The target was mouse RNA-binding protein 12B-A (Rbm12b1).

Target sequence: FYVHLKNLSLNTNKRDLRNLFRDTDLTNDQIKFVYKDERRTRYAFVMFKNQKDYNTALGLHKTVLQYRPVLIDPVSR

Starting antibody Fv, with each chain numbered sequentially: VH: QVQLVQSGAEVKKPGASVKVSCKGSGYFFAEYYMHWVRQAPGQRLEWIGEINPSSGWTKYNQKFKGRVTLTVDISASTAYMELSSLRSEDTAVYYCARDAGYYHAFDIWGQGTLVTVSS VL: DVVMTQSPLSLPVTPGEPASISCRSSQSLVWSDDNTYLNWYLQKPGQSPQLLIYGVSNRFSGVPDRFSGSGSGTDFTLKISRVEAEDVGVYYCMQGTRYPYTFGQGTKVEIK

Backbone model:
Amino acid sequence: FYVHLKNLSLNTNKRDLRNLFRDTDLTNDQIKFVYKDERRTRYAFVMFKNQKDYNTALGLHKTVLQYRPVLIDPVSR
Amino acid sequence: QVQLVQSGAEVKKPGASVKVSCKGSGYFFAEYYMHWVRQAPGQRLEWIGEINPSSGWTKYNQKFKGRVTLTVDISASTAYMELSSLRSEDTAVYYCARDAGYYHAFDIWGQGTLVTVSS
Amino acid sequence: DVVMTQSPLSLPVTPGEPASISCRSSQSLVWSDDNTYLNWYLQKPGQSPQLLIYGVSNRFSGVPDRFSGSGSGTDFTLKISRVEAEDVGVYYCMQGTRYPYTFGQGTKVEIK
Repeated sequence: FYVHLKNLSLNTNKRDLRNLFRDTDLTNDQIKFVYKDERRTRYAFVMFKNQKDYNTALGLHKTVLQYRPVLIDPVSR
Repeated sequence: QVQLVQSGAEVKKPGASVKVSCKGSGYFFAEYYMHWVRQAPGQRLEWIGEINPSSGWTKYNQKFKGRVTLTVDISASTAYMELSSLRSEDTAVYYCARDAGYYHAFDIWGQGTLVTVSS
Repeated sequence: DVVMTQSPLSLPVTPGEPASISCRSSQSLVWSDDNTYLNWYLQKPGQSPQLLIYGVSNRFSGVPDRFSGSGSGTDFTLKISRVEAEDVGVYYCMQGTRYPYTFGQGTKVEIK
């Protein structure tokens, strides 16, 4: 169960994402920031181990984190 | 109003160094990559490098290998480009430009800083 | 390095007439995220460059509707449907797909 996070602050770290998803069972190894070459982007992928946590995460779509609404989209793969 | 204001023109001798400043205002400085681009007289734009102000991570055009250093002072909302071992072919207008955060497009540019290298 | 080649390099136009500028890259500008990192800038006489078009076809804020971008892969076009006197300057395409980021030679648009 993967979601695609978009519009992240360049200051966002894995701890910030664990706090955003605090109602889920999320660990650092489930979070992957996206890089283009060696350059950090505003994207990340987060894997959830179950449907409940995945649905909880999708429900946080457009939540403001570090002054930016985080876009949370489902990933089919 | 979002803007980038650069330091004034500089005249240097070959072998010297120059440090150009670029102060950002009207936006969260650490949220956007900063690029440096130069334009020699009558020539195309040339990308020098970029810096992530939040982490200090940099990437340089290999053409400037070892001669360019990009830094930031977040508390002053200011980016710096230092170019060393100057040559006459380094005579150009140097621009800072903010990365918009999409398509690596540069949405805000500084006014430019003329650096003249002459013997 | 990705080589960006513009044509024509000089484009004298009559006011009110259309203009078209070609930009070709030496390799595809499509990244693995399916985005095409091709942008257009205008540098008016004595000014800094300004963003016109990003991601092939998206007009930047405040850019008039007479400007449009199109293309794919390695071949891109900027069109001005009716040139106005304020459109004079040098137009550059830029690729942001691969380091180092590179610009075309520029196309100087001027009123004849």

All structures and binding effects described here were computed, and none was measured.

## Step 1: Heavy position 33

Mutating heavy Tyr33 to Arg gave a variant predicted to bind far more weakly than the starting design. The tyrosine, in CDR-H1, had rested against target Leu10 and Arg39 and hydrogen-bonded to the backbone of target Arg40. With arginine there, the antibody could not be placed reliably, so its new contacts were unknown. Losing the ring and bringing a positive charge up to two target arginines probably both hurt. The starting design was kept.

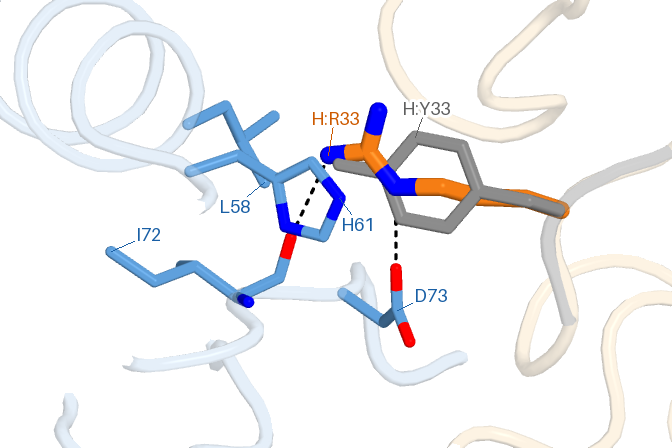
Heavy Tyr33 to Arg, with the earlier binder overlaid, showing the old side chain in gray, the new one in orange, and target Leu58, His61, Ile72 and Asp73 in blue. Dashes in these pictures mark polar contacts in a single prediction; only those that persist from model to model count as bonds in the text.

## Step 2: Heavy positions 31 and 59

Two mutations were made together, heavy Glu31 to Asp in CDR-H1 and heavy Lys59 to Arg in CDR-H2, and predicted affinity increased over the starting design.

The shorter aspartate kept the glutamate's contacts with target Ser9 and Arg42. It gave up a hydrogen bond to target Asn11, but added one to the backbone of target Leu10 and a salt bridge with target Arg68. At heavy position 59, lysine had paired only with target Glu38. Arginine, with its broader charged group, also reached target Asp37 through a salt bridge and a bond to its backbone. Elsewhere, heavy Ser54 gained contacts with target Leu10 and Asn11.

Both mutations preserved charge while changing reach, which may have improved the fit, but their contributions could not be separated. Both were carried forward.

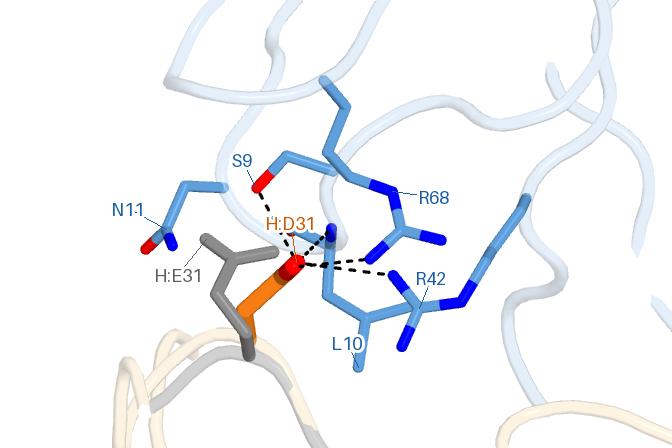
Heavy Glu31 to Asp, shown with target Ser9, Leu10, Asn11, Arg42 and Arg68.

## Step 3: Light position 99

Light Tyr99 to His, in CDR-L3, left predicted affinity about level with the best design so far. The tyrosine had lain against target Asp37, whereas histidine hydrogen-bonded to it, and heavy Phe28 picked up contact with target Asn11. Exchanging packing for a polar bond appeared to be an even trade, and the tyrosine stayed.

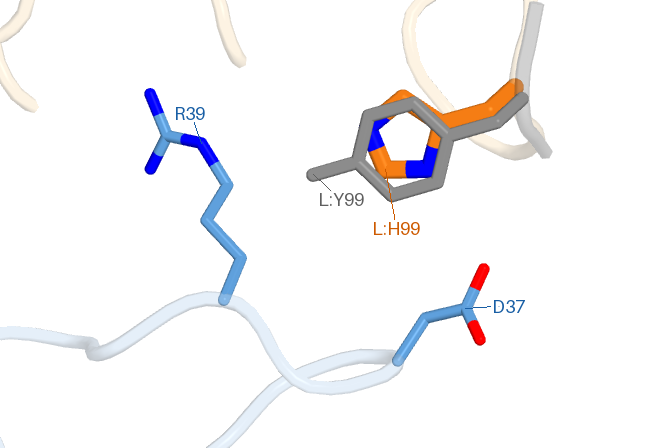
Light Tyr99 to His beside target Asp37 and Arg39.

## Step 4: Heavy position 100

With heavy Ala100 mutated to His, the antibody was predicted to bind about as well as the best design so far. Neither residue at this CDR-H3 position held a steady contact with the target. Hydrogen bonds appeared from heavy His35 to target Arg39 and from heavy Tyr102 to the backbone of target Asn7, and heavy Phe28 met target Asn11. However, heavy Ser54 lost its hold on target Leu10 and Asn11. These indirect changes may have cancelled out, and the mutation was dropped.

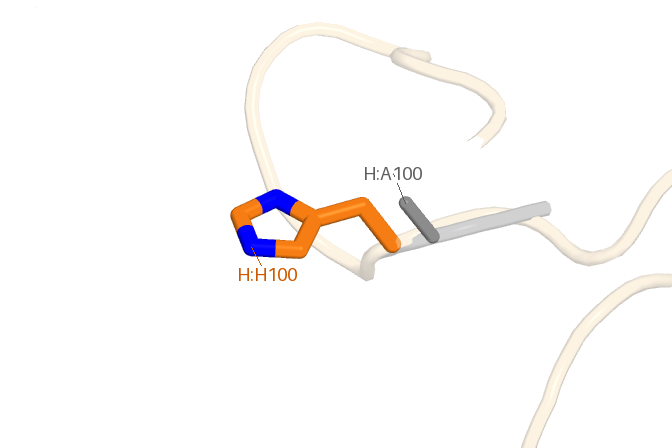
Heavy Ala100 to His, with no target residue near enough to be drawn.

## Step 5: Heavy position 100

Heavy Ala100 to Gln roughly matched the best design so far in silico. Like alanine, glutamine found no lasting partner on the target. Heavy Tyr102 gained a hydrogen bond to target Asn7, while heavy Ser54 lost its contacts with target Leu10 and Asn11, and heavy Arg59 lost its salt bridge with target Glu38. A longer, neutral side chain seemed to offer no net benefit, so it was not kept.

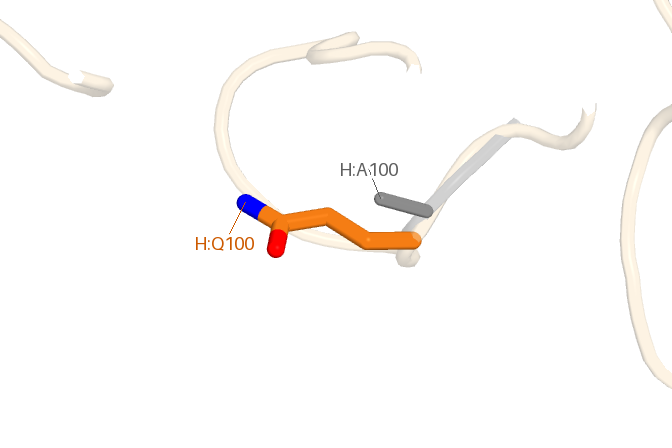
Heavy Ala100 to Gln, with no target residue within drawing distance.

## Step 6: Heavy position 59

When heavy Arg59 was mutated to Ile, predicted affinity decreased sharply from that of the best design so far. The arginine had engaged the acidic pair of target Asp37 and Glu38. The isoleucine variant yielded no trustworthy model of the complex. A branched hydrocarbon side chain can form neither salt bridges nor hydrogen bonds, which was the likely cause of the loss. Arginine was retained.

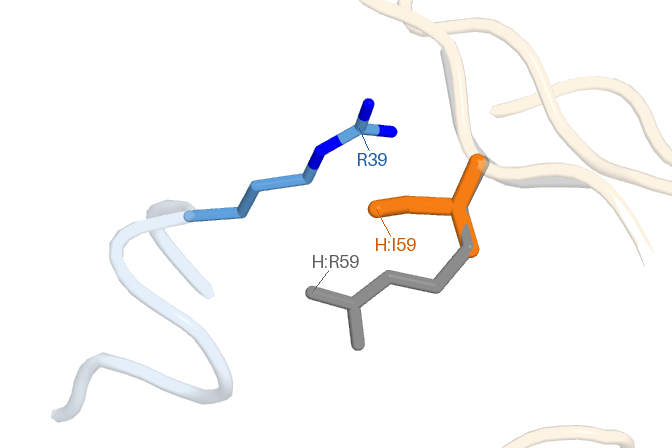
Heavy Arg59 to Ile, with the earlier binder overlaid and target Arg39 drawn.

## Step 7: Heavy position 100

Heavy Ala100 to Glu outperformed the best design so far in silico. Alanine had made no steady contact, and glutamate only grazed target Arg42. The clearer gains lay elsewhere: heavy Tyr102 hydrogen-bonded to target Asn7 and settled against target Arg42, and heavy Phe28 reached target Asn11.

Histidine and glutamine had produced some similar shifts without benefit, though both had also cost the heavy Ser54 contacts, which glutamate preserved. Since glutamine is nearly the same size, the negative charge near a basic part of the target was a plausible explanation, even without a salt bridge. The mutation was carried forward.

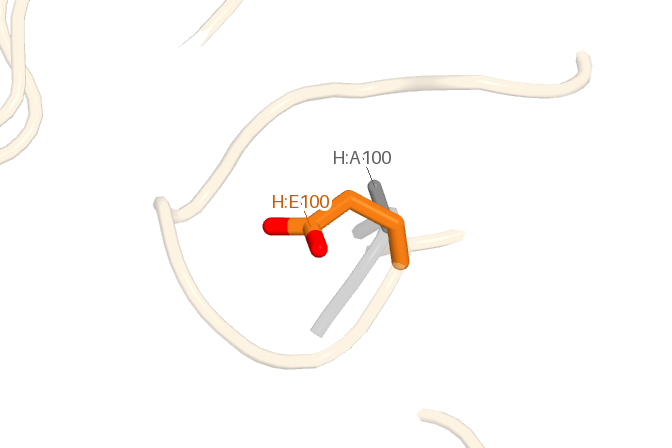
Heavy Ala100 to Glu, with no target residue close enough to appear.

## Step 8: Heavy position 32

Predicted affinity was essentially unchanged by heavy Tyr32 to Glu in CDR-H1. The tyrosine had only brushed target Leu10, Arg42 and Arg68, and glutamate formed salt bridges with both arginines. Meanwhile, contact was lost between heavy Phe28 and target Asn11, and between light Tyr99 and target Asp37. Those losses, or the cost of stripping water from another carboxylate, may have offset the new pairing. The best design so far kept its tyrosine.

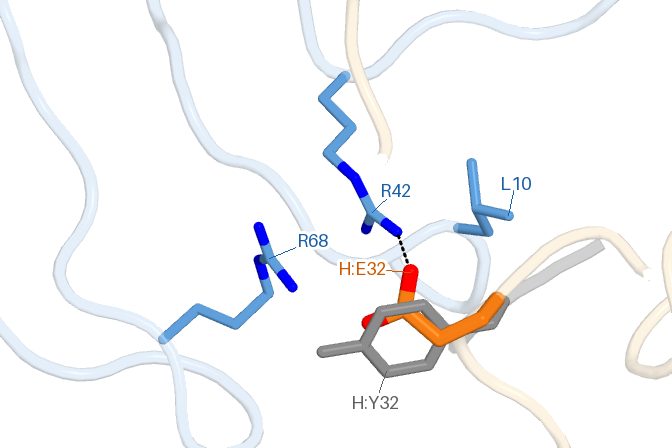
Heavy Tyr32 to Glu, shown with target Leu10, Arg42 and Arg68.

## Step 9: Heavy position 30

Heavy Ala30 to Asn, in CDR-H1, was predicted to bind about as tightly as the best design so far. Alanine had made only glancing contact with target Leu10 and Asn11, and asparagine hydrogen-bonded to the latter. Against that, heavy Phe28 came away from target Asn11, heavy Arg59 lost its salt bridge with target Asp37, and heavy His104 lost a hydrogen bond to target Arg39. The local gain seemed to be balanced elsewhere, and the mutation was set aside.

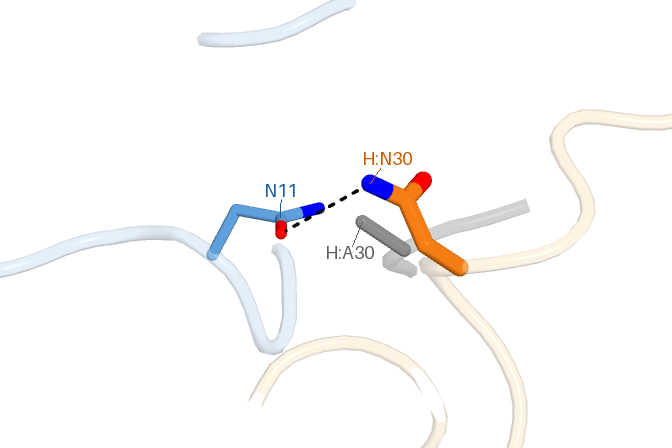
Heavy Ala30 to Asn next to target Asn11.

## Step 10: Heavy position 33

The mutation of heavy Tyr33 to Trp underperformed the best design so far by a wide margin in silico. Tryptophan still lay against target Arg39, but lacked the tyrosine's contact with target Leu10 and its bond to the backbone of target Arg40. Heavy Glu50 and Trp57 also stopped packing against target Arg39, and heavy Phe28 left target Asn11.

New polar contacts, from heavy Ala30 to target Asn11 and from heavy Glu100 to target Arg42 and Arg68, did not compensate. The bulkier ring, which has no hydroxyl, probably disturbed the close fit around target Arg39. Tyrosine remained in place.

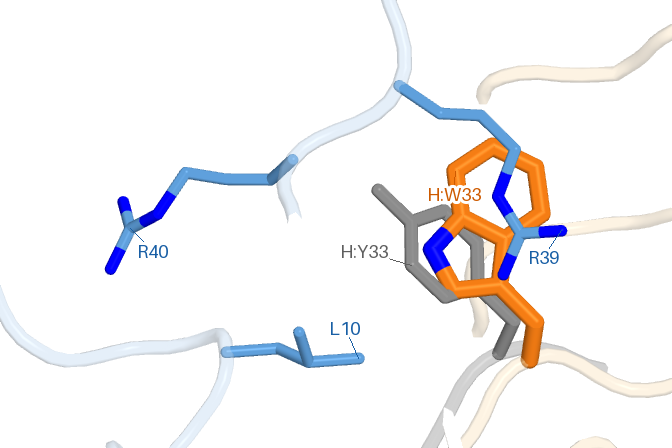
Heavy Tyr33 to Trp among target Leu10, Arg39 and Arg40.

## Step 11: Heavy position 30

Changing heavy Ala30 to Gly made no appreciable difference to predicted affinity. In place of alanine's faint contacts, the glycine backbone hydrogen-bonded to target Asn11. Heavy Tyr102 engaged target Asn7 more fully, and heavy Arg59 leaned on target Asp37. However, heavy Phe28 parted from target Asn11, as did light Tyr99 from target Asp37. Removing the methyl group appeared merely to redistribute contacts, and the best design so far stood.

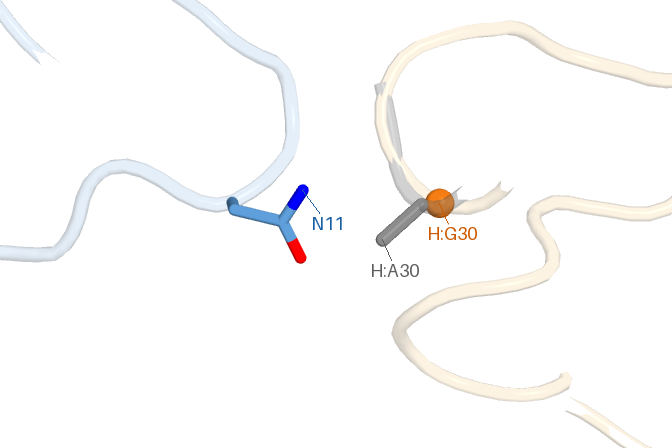
Heavy Ala30 to Gly, shown with target Asn11.

## Step 12: Heavy position 30

With heavy Ala30 mutated to Ser, the antibody was predicted to bind more tightly than the best design so far. Serine turned a marginal contact with target Asn11 into a hydrogen bond, although heavy His104 lost its bond to target Arg39.

Asparagine and glycine had also bonded to target Asn11, so that bond alone did not explain the gain. Of the three, only serine left heavy Phe28 resting on the same target residue, suggesting that a small hydroxyl side chain could add a bond without disturbing its neighbors. The serine was carried forward.

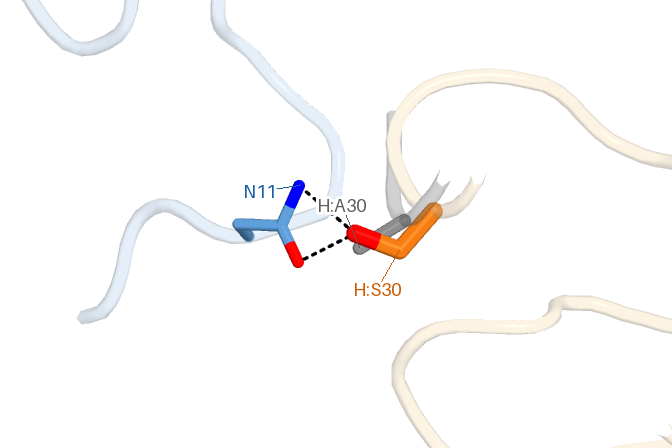
Heavy Ala30 to Ser beside target Asn11.

## Step 13: Heavy positions 31 and 33

Heavy Asp31 to Asn was combined with heavy Tyr33 to Trp, and the variant was predicted to bind far worse than the best design so far. No dependable binding pose emerged. The aspartate had contacted target Ser9 and Leu10 and formed salt bridges with target Arg42 and Arg68, which a neutral amide cannot make. The tyrosine had engaged target Leu10, Arg39 and Arg40. Tryptophan alone had been very damaging in step 10, so any further harm from asparagine could not be established. Neither mutation was kept.

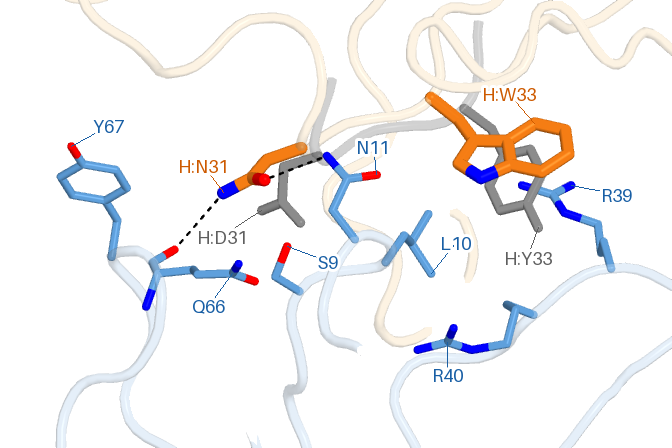
Heavy Asp31 to Asn and heavy Tyr33 to Trp, with target Ser9, Leu10, Asn11, Arg39, Arg40, Gln66 and Tyr67.

## Step 14: Heavy position 28

Heavy Phe28 to Tyr, in CDR-H1, performed on a par with the best design so far in silico. Either ring sat against target Asn11 and Tyr67. Tyrosine added a hydrogen bond to target Asn11, while heavy Ser54 lost its packing there. The hydroxyl seemed to be tolerated without adding much, and phenylalanine was retained.

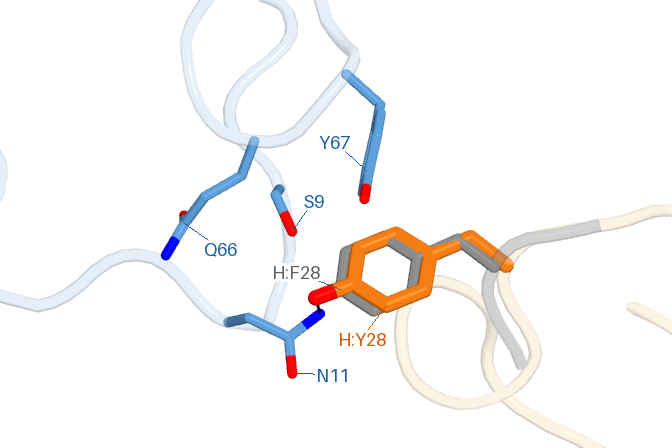
Heavy Phe28 to Tyr, shown with target Ser9, Asn11, Gln66 and Tyr67.

## The best design and what the predictions favored

The best design overall came from step 12 and was predicted to bind far more tightly than the start. Its mutations were all in the heavy chain: Ala30 to Ser, Glu31 to Asp, Lys59 to Arg and Ala100 to Glu. Its interface was modelled with confidence.

Final sequence: VH: QVQLVQSGAEVKKPGASVKVSCKGSGYFFSDYYMHWVRQAPGQRLEWIGEINPSSGWTRYNQKFKGRVTLTVDISASTAYMELSSLRSEDTAVYYCARDEGYYHAFDIWGQGTLVTVSS VL: DVVMTQSPLSLPVTPGEPASISCRSSQSLVWSDDNTYLNWYLQKPGQSPQLLIYGVSNRFSGVPDRFSGSGSGTDFTLKISRVEAEDVGVYYCMQGTRYPYTFGQGTKVEIK

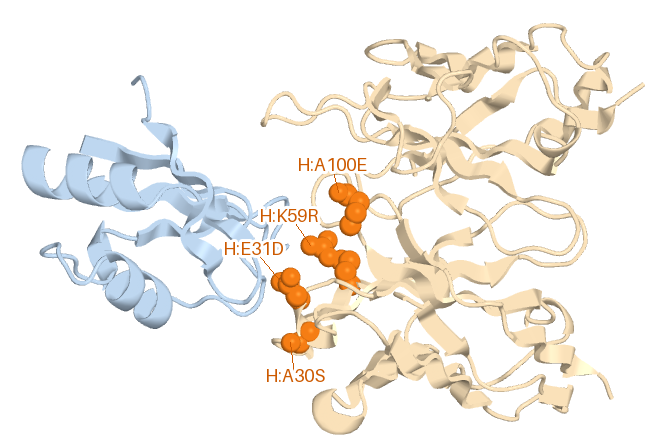
The whole final complex, with the target in pale blue, the binder in pale orange and the side chains that differ from the start as orange spheres.

The predictions favored a binder that matched the charges of the target loop from Lys36 to Arg42 and lined it with aromatic rings. Target Arg39 was held by the acids heavy Glu50 and Asp99 and the rings of heavy Tyr33, Trp57 and His104. Target Lys36 was met by heavy His104, light Trp31 and Tyr37, and the backbones of light Gly96 and Thr97. Of these binder residues, only heavy Tyr33 was varied, and tyrosine was strongly preferred over both alternatives.

Around that core, the models favored aspartate at heavy 31, facing target Arg42 and Arg68, together with arginine at heavy 59, facing target Asp37 and Glu38. They also favored an acidic glutamate at heavy 100 and a small, hydrogen-bonding serine at heavy 30. Heavy 28, heavy 32 and light 99 each tolerated the one replacement tried, but the added polar contacts brought no predicted gain.

The changes to avoid, by these predictions, were a positive charge or a larger ring at heavy 33, and a hydrophobic side chain such as isoleucine in place of the basic one at heavy 59.